Interviewer: What is the target, and where is its site?

Designer: It is a bacterial plasmid stabilization protein. The site spans its N-terminal strand, neighbouring strands and loops, and the edges of helices.

Interviewer: Here is the target sequence: MILARTERFKKEFTRLPLSLKGRAEKQLALLLQNPAHPSLHVEKMRGYPDIWEGRIAEGYRFTFQITGTAYLLRRIGTHDILKRP

The starting binder is an antibody Fv, with heavy (HC) and light (LC) chains each numbered sequentially: VH: EVQLLESGGGLVQPGGSLRLSCAVSGITLSNIDMNWVRQAPGKGLEWIGIITRAGLTGYATWAKGRFTISRDNSKNTVYLQMNSLRAEDTAVYYCARFSYDRETYRLFSLWGQGTLVTVSS VL: DIQMTQSPSSVSASVGDRVTITCQSSPSIADRKLSWYQQKPGKAPKLLIYETSNLQSGVPSRFSGSGSGTDFTLTISSLQPEDFATYYCGGIHESTGDLTFGGGTKVEIK

Co-folded model of the target and the binder:
């Protein structure tokens, strides 16, 4: 798998607290290596049949789709992103 | 040597269903992701969907709701279930594998031989 | 509006000629991960070039790839009789994650 990124994800990533950017990169690398890794908490989102959520840290999440041979990263930020993933 | 072998193609009526198999040899299926790609006669290549080693699936928009990819690791086999088939689904169906090893990404480095599906009344 | 535009659709050339095939993507290709495939009649596609410019094992050095972003090129420096085939590009679009192939280029020997 490879990572692809929406424009919104790119902007939201740059706005993450600096202390979380390294953790975010680690979690995205884990997604590539093992999407079933327990720390990711990957779950399919209810009400959004093609969107998945994963965990960066306490209170921080990311969303993605699976398309092509890529995880398309859609959003990253506080859990509030889950209102519009 | 890793090999992919599709089977289950044939003639089916419009509205019918068919399940294709992709038998994997030379590698444990639980360690790889698998894709389906099709090619209509005289036409180009079209990606259908993927199943990851963790069982996550993704599909092309046109395939959603009609096509389902599954895996049986005990049989080292991936399946493509096709429902509500139409004439435009007539194609050779391939399973194909990308590799991502030591930072090297090879999109569809390995293809099966393909299996022909003909949808005709 | 996702597109992978491959040109030309066909080319007729002599043995020893230089052949150039292009692909243009909209949007751009993720991480330069654009591939080229060769397909002969009745056969599955065969990977020639991966990651824009790297030759797959067993592919002759007369094949080369280049490009970045949205514009990619496959070059056959000296066409051989066994190169008579259809060629496809394929890749994943950065901002949408769509996996698309070019429409193909049929290379015919004069």
């Amino acid at each position: 798998m490879i990572l692809a990124r929406t424009e919104r994800f790119k902007k939201e990533f740059t706005r993450l607290p600096l202390s979380l950017k390294g953790r975010a990169e680690k979690q995205l690398a884990l997604l590539l290596q093992n999407p079933a890794h327990p720390s990711l908490h990957v779950e399919k989102m209810r009400g959004y049949p093609d969107i998945w959520e994963g965990r960066i840290a306490e209170g921080y999440r990311f969303t993605f789709q699976i398309t092509g041979t890529a995880y398309l990263l859609r959003r990253i930020g506080t859990h509030d992103i889950l209102k519009r993933p | 040597e890793v090999q992919l072998l599709e089977s289950g193609g044939g003639l089916v009526q419009p509205g019918g269903s068919l399940r294709l198999s992709c038998a994997v040899s030379g590698i444990t299926l639980s360690n790889i992701d698998m894709n389906w790609v099709r090619q209509a006669p005289g036409k180009g290549l079209e990606w259908i969907g993927i199943i990851t080693r963790a069982g996550l699936t993704g599909y092309a928009t046109w395939a959603k709701g009609r096509f389902t990819i599954s895996r049986d690791n005990s049989k080292n086999t991936v399946y493509l279930q096709m429902n509500s088939l139409r004439a435009e689904d007539t194609a050779v169906y391939y399973c194909a594998r990308f590799s991502y090893d030591r930072e090297t990404y090879r999109l569809f480095s390995l293809w099966g031989q393909g299996t022909l599906v003909t949808v005709s009344s | 509006d996702i597109q992978m535009t491959q040109s030309p659709s066909s080319v007729s050339a002599s043995v020893g000629d230089r052949v150039t095939i292009t692909c243009q993507s909209s949007p751009s290709i993720a991480d330069r991960k654009l591939s080229w495939y060769q397909q002969k009649p009745g056969k599955a596609p065969k990977l020639l070039i991966y990651e824009t410019s790297n030759l797959q094992s067993g592919v002759p050095s007369r094949f080369s790839g280049s490009g970045s972003g949205t514009d990619f090129t496959l070059t056959i420096s000296s066409l051989q009789p066994e190169d008579f085939a259809t060629y496809y590009c394929g890749g994943i679009h950065e901002s949408t994650g769509d996996l698309t192939f070019g429409g193909g280029t049929k290379v015919e020997i004069k």

How does it sit?

Designer: Every structure and binding effect here is a computational prediction, not a measurement. HC CDR-H2 covers target M1, P35, W52 and I66, while CDR-H3 and LC CDR-L3 meet the target's T67–T69 loop. Framework residue HC K64 forms a salt bridge with target D50.

Interviewer: Tell me if HC D33N/HC Y59R/LC K33Q compromises binding.

Designer: Yes, predicted binding is severely compromised. In CDR-L1, LC K33 rests against target I2, while HC D33 and Y59 only graze target M1 and I66. Each substitution changes charge, but the variant has no reliable placement to show which matters.

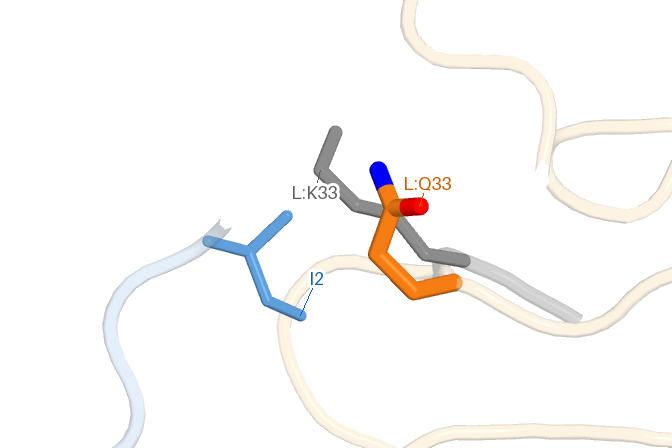
LC K33Q near target I2, with the old side chain gray, the new one orange and target residues blue. In every panel, a dashed line is a polar contact in that particular model; the text counts only contacts that most of the models share.

Interviewer: With HC Y59R/HC Y100F/LC S95R, would the binder lose its grip?

Designer: Yes, its modelled grip loosens greatly, leaving no dependable pose. HC Y100 in CDR-H3 loses a hydroxyl near target M1, and LC S95 in CDR-L3 turns positive near target R5. All the original residues make only faint contact, so the cause is unclear.

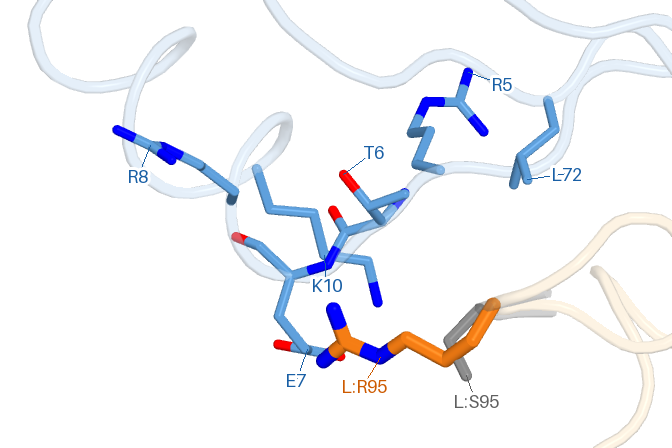
LC S95R near target R5, T6 and L72.

Interviewer: Label HC A54P/HC F108S/LC D31E as gain, loss or neutral.

Designer: A predicted gain, making this the best design so far. LC D31 in CDR-L1 only brushes target L3, whereas the longer glutamate forms salt bridges with target R5 and K10 and hydrogen-bonds to R5's backbone. HC P54 in CDR-H2 adds target A36 to its P35 contact, and HC S108 in CDR-H3 gives up target T69. The pose also shifts, bringing HC N35 into a hydrogen bond with target G68's backbone, so no single substitution gets the credit.

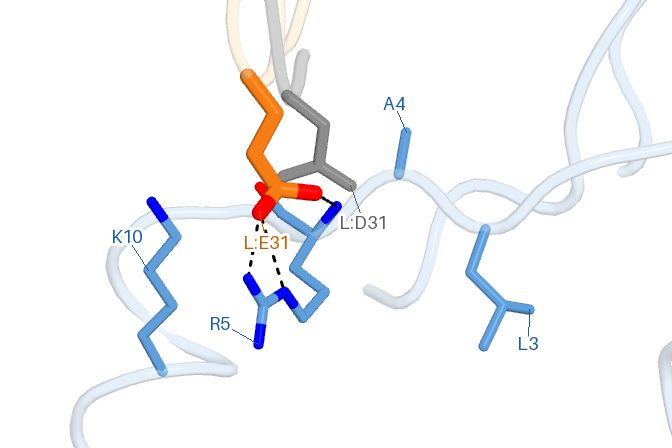
LC D31E near target A4, R5 and K10.

Interviewer: Would HC P54I/HC G58E/HC Y100G be a step backward?

Designer: Yes, predicted binding worsens sharply, with no trustworthy pose. Glycine removes the ring that now lies against target I2. In CDR-H2, isoleucine replaces the compact proline at target P35 and A36, and glutamate brings charge near hydrophobic target I66. Any of these could hurt.

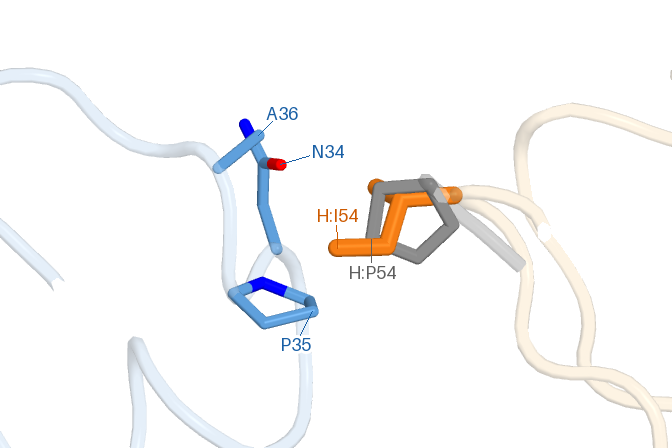
HC P54I near target P35 and A36.

Interviewer: Does HC R53Y/HC L56I outperform the best design so far?

Designer: No, it is predicted to underperform badly and finds no clear placement. In CDR-H2, HC R53 hydrogen-bonds to target Q33's backbone, and HC L56 nestles against target P35, W52 and I66. Tyrosine may miss that bond, and isoleucine, branching nearer the backbone, may fit poorly.

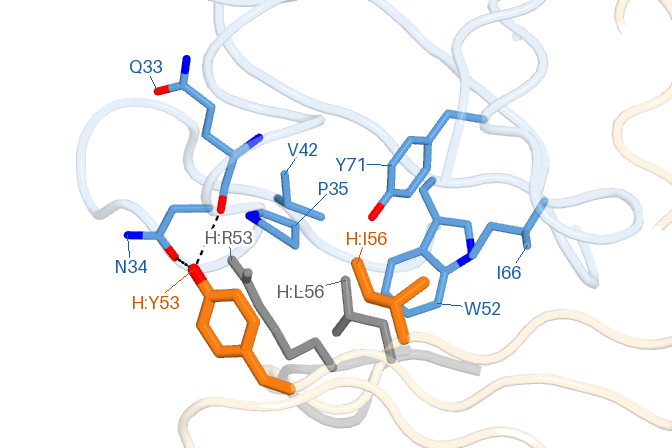
HC L56I and HC R53Y near target Q33, P35, W52 and I66.

Interviewer: Tell me if HC Y59R/LC K33Q compromises binding.

Designer: It doesn't; it strengthens predicted binding, and both carry forward. In CDR-H2, arginine turns a glancing contact with target D50 into a salt bridge. LC Q33 keeps target I2 but releases A4. This pair also appears in the first design, so HC D33N or the different background probably explains that loss.

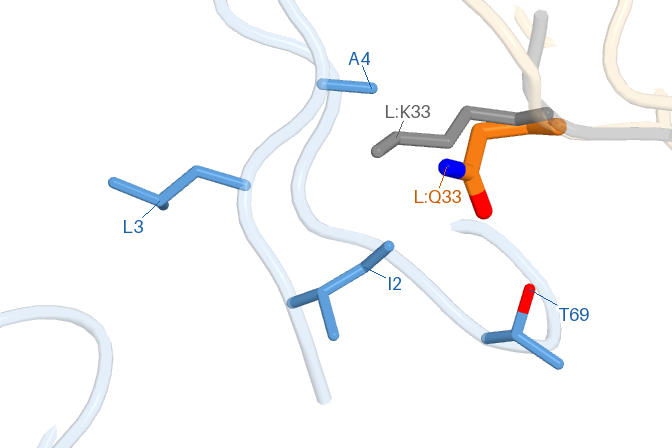
LC K33Q near target I2 and A4.

Interviewer: Would HC Y100N/LC E51D/LC G97E loosen the grip?

Designer: Yes, the computed grip loosens drastically, and the pose is uncertain. HC Y100 and LC E51, in CDR-L2, both touch target I2, and their shorter replacements may fall short. Glutamate could also crowd the spot where LC G97, in CDR-L3, skims target Q65, T67 and L72.

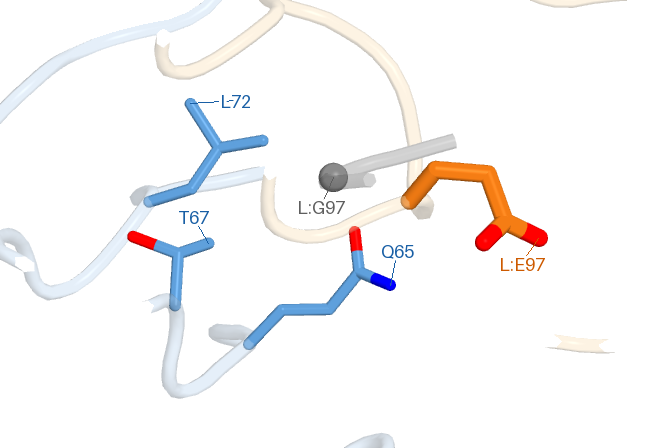
LC G97E near target Q65, T67 and L72.

Interviewer: Is HC F98L/LC G97N a gain, a loss or neutral?

Designer: A predicted loss. Asparagine gains contact with target Q65, but leucine in CDR-H3 hardly reaches target T69, which phenylalanine covers. The salt bridge from HC R59 to target D50 and the backbone hydrogen bond from LC S95 to target R74 also disappear, so the new contact seems poor compensation.

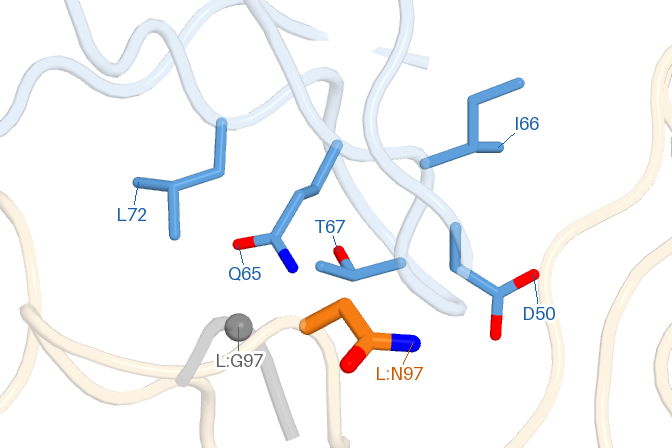
LC G97N near target Q65, T67 and L72.

Interviewer: Would HC L56E/HC R59Y/HC Y100K set the binder back?

Designer: Yes, a long way in the predictions, which settle on no pose. Glutamate puts charge into the hydrophobic patch of target P35, W52 and I66, probably at a cost. Tyrosine cannot make the salt bridge with target D50, and lysine replaces the ring at target I2.

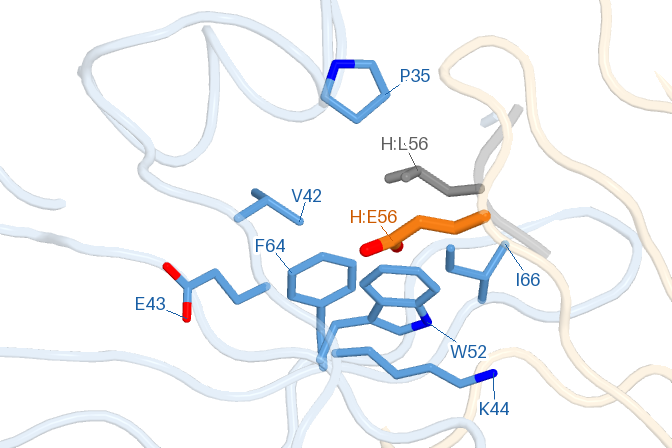
HC L56E near target P35, W52 and I66.

Interviewer: Does HC P54A/LC E31N outperform the best design so far?

Designer: No, they are predicted to perform about alike, so neither substitution is kept. Alanine holds target P35 but loses A36. Asparagine loses the salt bridges to target R5 and K10 yet keeps the hydrogen bond to R5's backbone. Those charge pairs may be dispensable, though new contacts elsewhere could offset them.

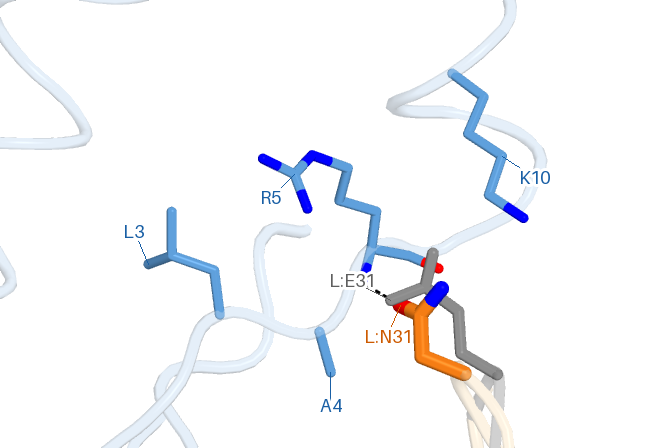
LC E31N near target A4, R5 and K10.

Interviewer: Tell me if LC E94Y/LC L99V compromises binding.

Designer: Yes, heavily, and the predicted placement becomes unreliable. In CDR-L3, LC E94 touches target T6 and hydrogen-bonds to E7's backbone, despite sharing E7's charge. Tyrosine removes that repulsion but may sacrifice the bond. Valine also shortens LC L99, which grazes target G68.

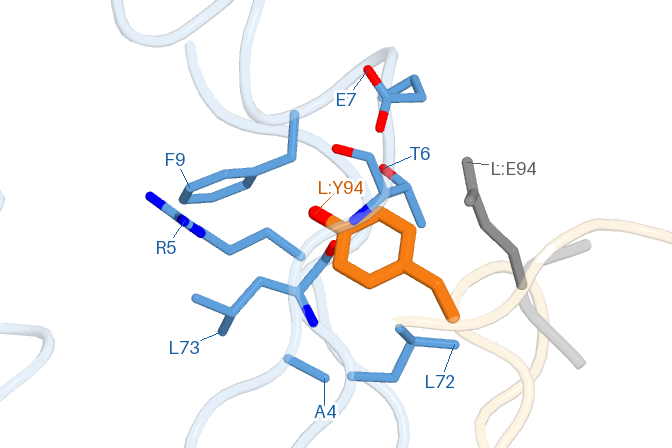
LC E94Y near target T6 and E7.

Interviewer: Would the HC R102L/LC E94R/LC S95Y variant lose its grip?

Designer: Yes, its expected grip is far looser, without a credible pose. Arginine might complement target E7, but its side chain cannot accept a hydrogen bond from the backbone as glutamate can. Tyrosine adds bulk where LC S95's backbone bonds to target R74. HC R102, in CDR-H3, only brushes target M1 and L32.

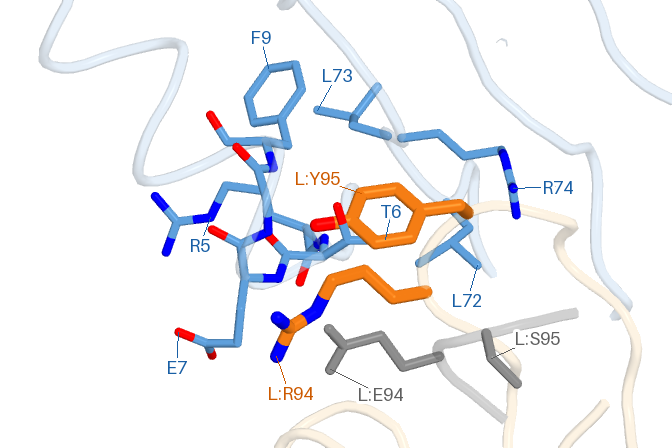
LC E94R and LC S95Y near target T6, E7 and R74.

Interviewer: Label HC T52F/HC T57M/LC E94F as gain, loss or neutral.

Designer: A large predicted loss, with no settled pose. In CDR-H2, HC T52 sits against target I66 and HC T57 skirts target W52, so larger residues may crowd them. Phenylalanine's ring also offers no hydrogen bond to target E7's backbone.

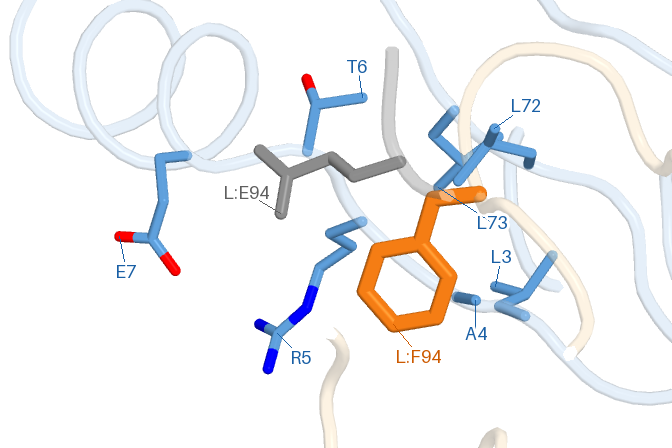
LC E94F near target T6 and E7.

Interviewer: Would HC P54A/HC R59N/LC S95R be a step backward?

Designer: No, a predicted step forward, and it becomes the best design so far. The contacts don't explain why. Alanine drops target A36, asparagine gives up the salt bridge to target D50, and HC L56 loses target P35. LC R95 keeps the backbone bond to target R74, so arginine is tolerated there in this background.

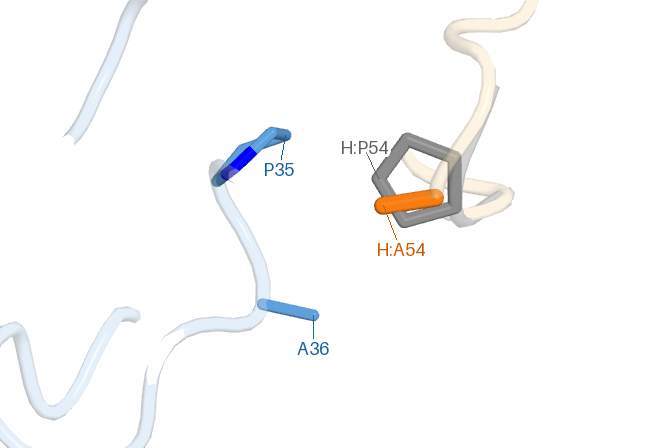
HC P54A near target P35 and A36.

Interviewer: Does HC T57P/HC F98K/HC R102K outperform it?

Designer: No, it is predicted to fall far short, with no convincing placement. Lysine replaces the ring against target T69 with a charge. The other lysine may weaken the contact HC R102 now makes with target L32, and proline could distort CDR-H2.

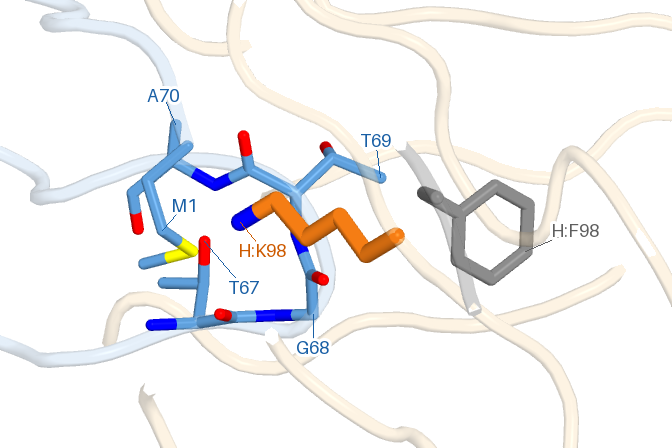
HC F98K near target G68 and T69.

Interviewer: Tell me if HC G58P/LC H93Y compromises binding.

Designer: Yes, predicted binding suffers greatly. Proline contacts target I66 more fully than glycine, but tyrosine in CDR-L3 loses histidine's light touch on target L72. Meanwhile HC W47, I50 and K64 lose their packing against target T67, I66 and D50, respectively. Proline's rigid backbone may be disturbing its neighbours.

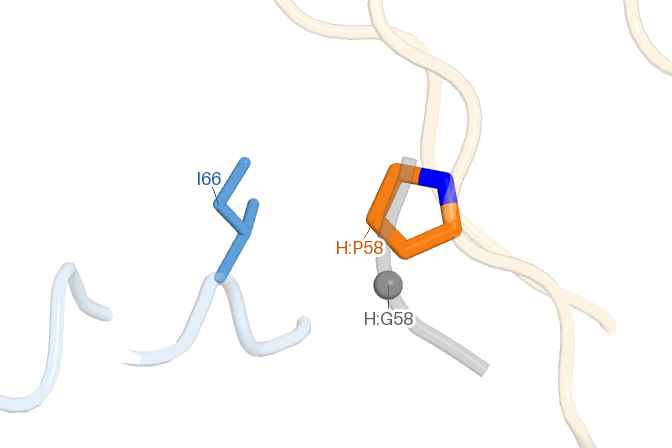
HC G58P near target I66.

Interviewer: Would LC E31Q/LC T96S/LC G97K loosen the grip?

Designer: Yes, the modelled grip weakens sharply and the pose is unresolved. Glutamine forfeits the salt bridges to target R5 and K10, although the asparagine design tolerates that. Serine trims LC T96, whose backbone bonds to target Q65. Lysine in place of the neighbouring glycine may be the greater disturbance.

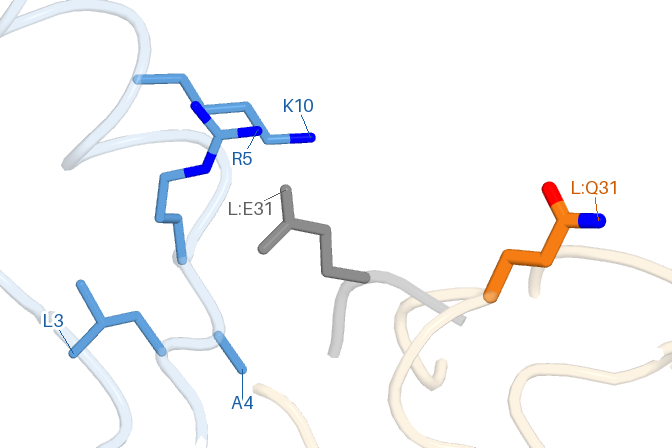
LC E31Q near target R5 and K10.

Interviewer: Is LC G97K/LC L99S a gain, a loss or neutral?

Designer: A large predicted loss, again lacking a reliable pose. Both CDR-L3 residues only skim the target, around T67 and G68. Their small size and hydrophobicity, respectively, may matter for the loop's shape or fit.

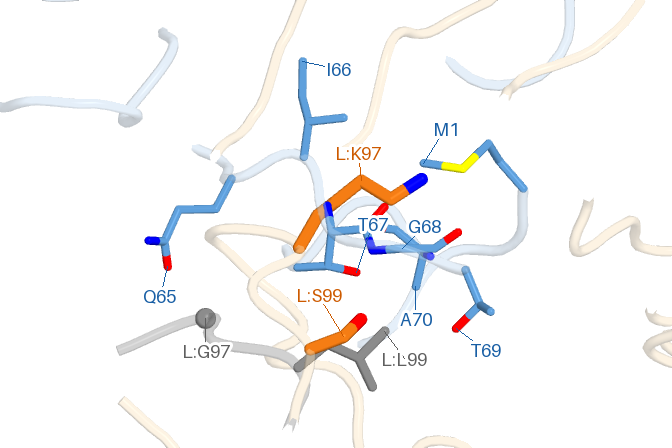
LC G97K and LC L99S near target Q65, T67 and G68.

Interviewer: Which design is best overall?

Designer: The one from HC P54A/HC R59N/LC S95R. Relative to the start it carries HC Y59N/HC F108S/LC D31E/LC K33Q/LC S95R, and its predicted binding is far better, with a confidently modelled interface.

Its sequence is: VH: EVQLLESGGGLVQPGGSLRLSCAVSGITLSNIDMNWVRQAPGKGLEWIGIITRAGLTGNATWAKGRFTISRDNSKNTVYLQMNSLRAEDTAVYYCARFSYDRETYRLSSLWGQGTLVTVSS VL: DIQMTQSPSSVSASVGDRVTITCQSSPSIAERQLSWYQQKPGKAPKLLIYETSNLQSGVPSRFSGSGSGTDFTLTISSLQPEDFATYYCGGIHERTGDLTFGGGTKVEIK

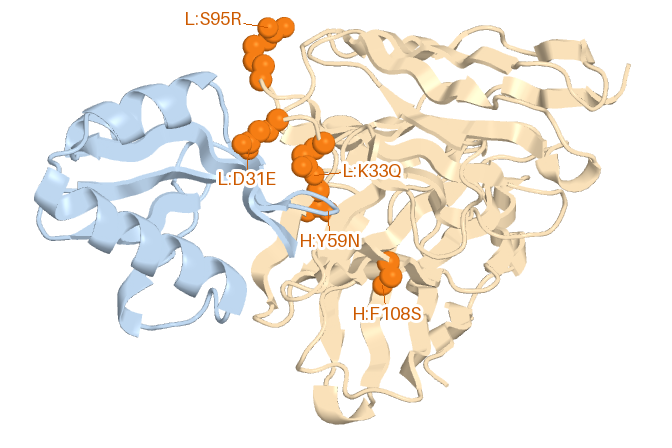
The final complex, with the target pale blue, the binder pale orange and side chains that differ from the start as orange spheres.

Interviewer: What does this target want from a binder?

Designer: The predictions favor hydrophobic cover from HC W47, I50 and L56 over target M1, W52 and I66–G68, with compact HC T52 and A54 alongside. They favor aromatic rings at HC F98 and Y100, against target T69 and I2.

Polar contacts surround that core. HC N35, LC E31 and LC E94 hydrogen-bond to the target backbone at G68, R5 and E7, while the backbones of LC R95 and T96 engage target R74 and Q65. HC K64 pairs with target D50, but the salt bridges from HC 59 and LC 31 appear optional.

The predictions argue against charge at HC 56, removing those rings, and replacing LC E94 or the glycines at HC 58 and LC 97. These substitutions always come with others, so each warning is an inference.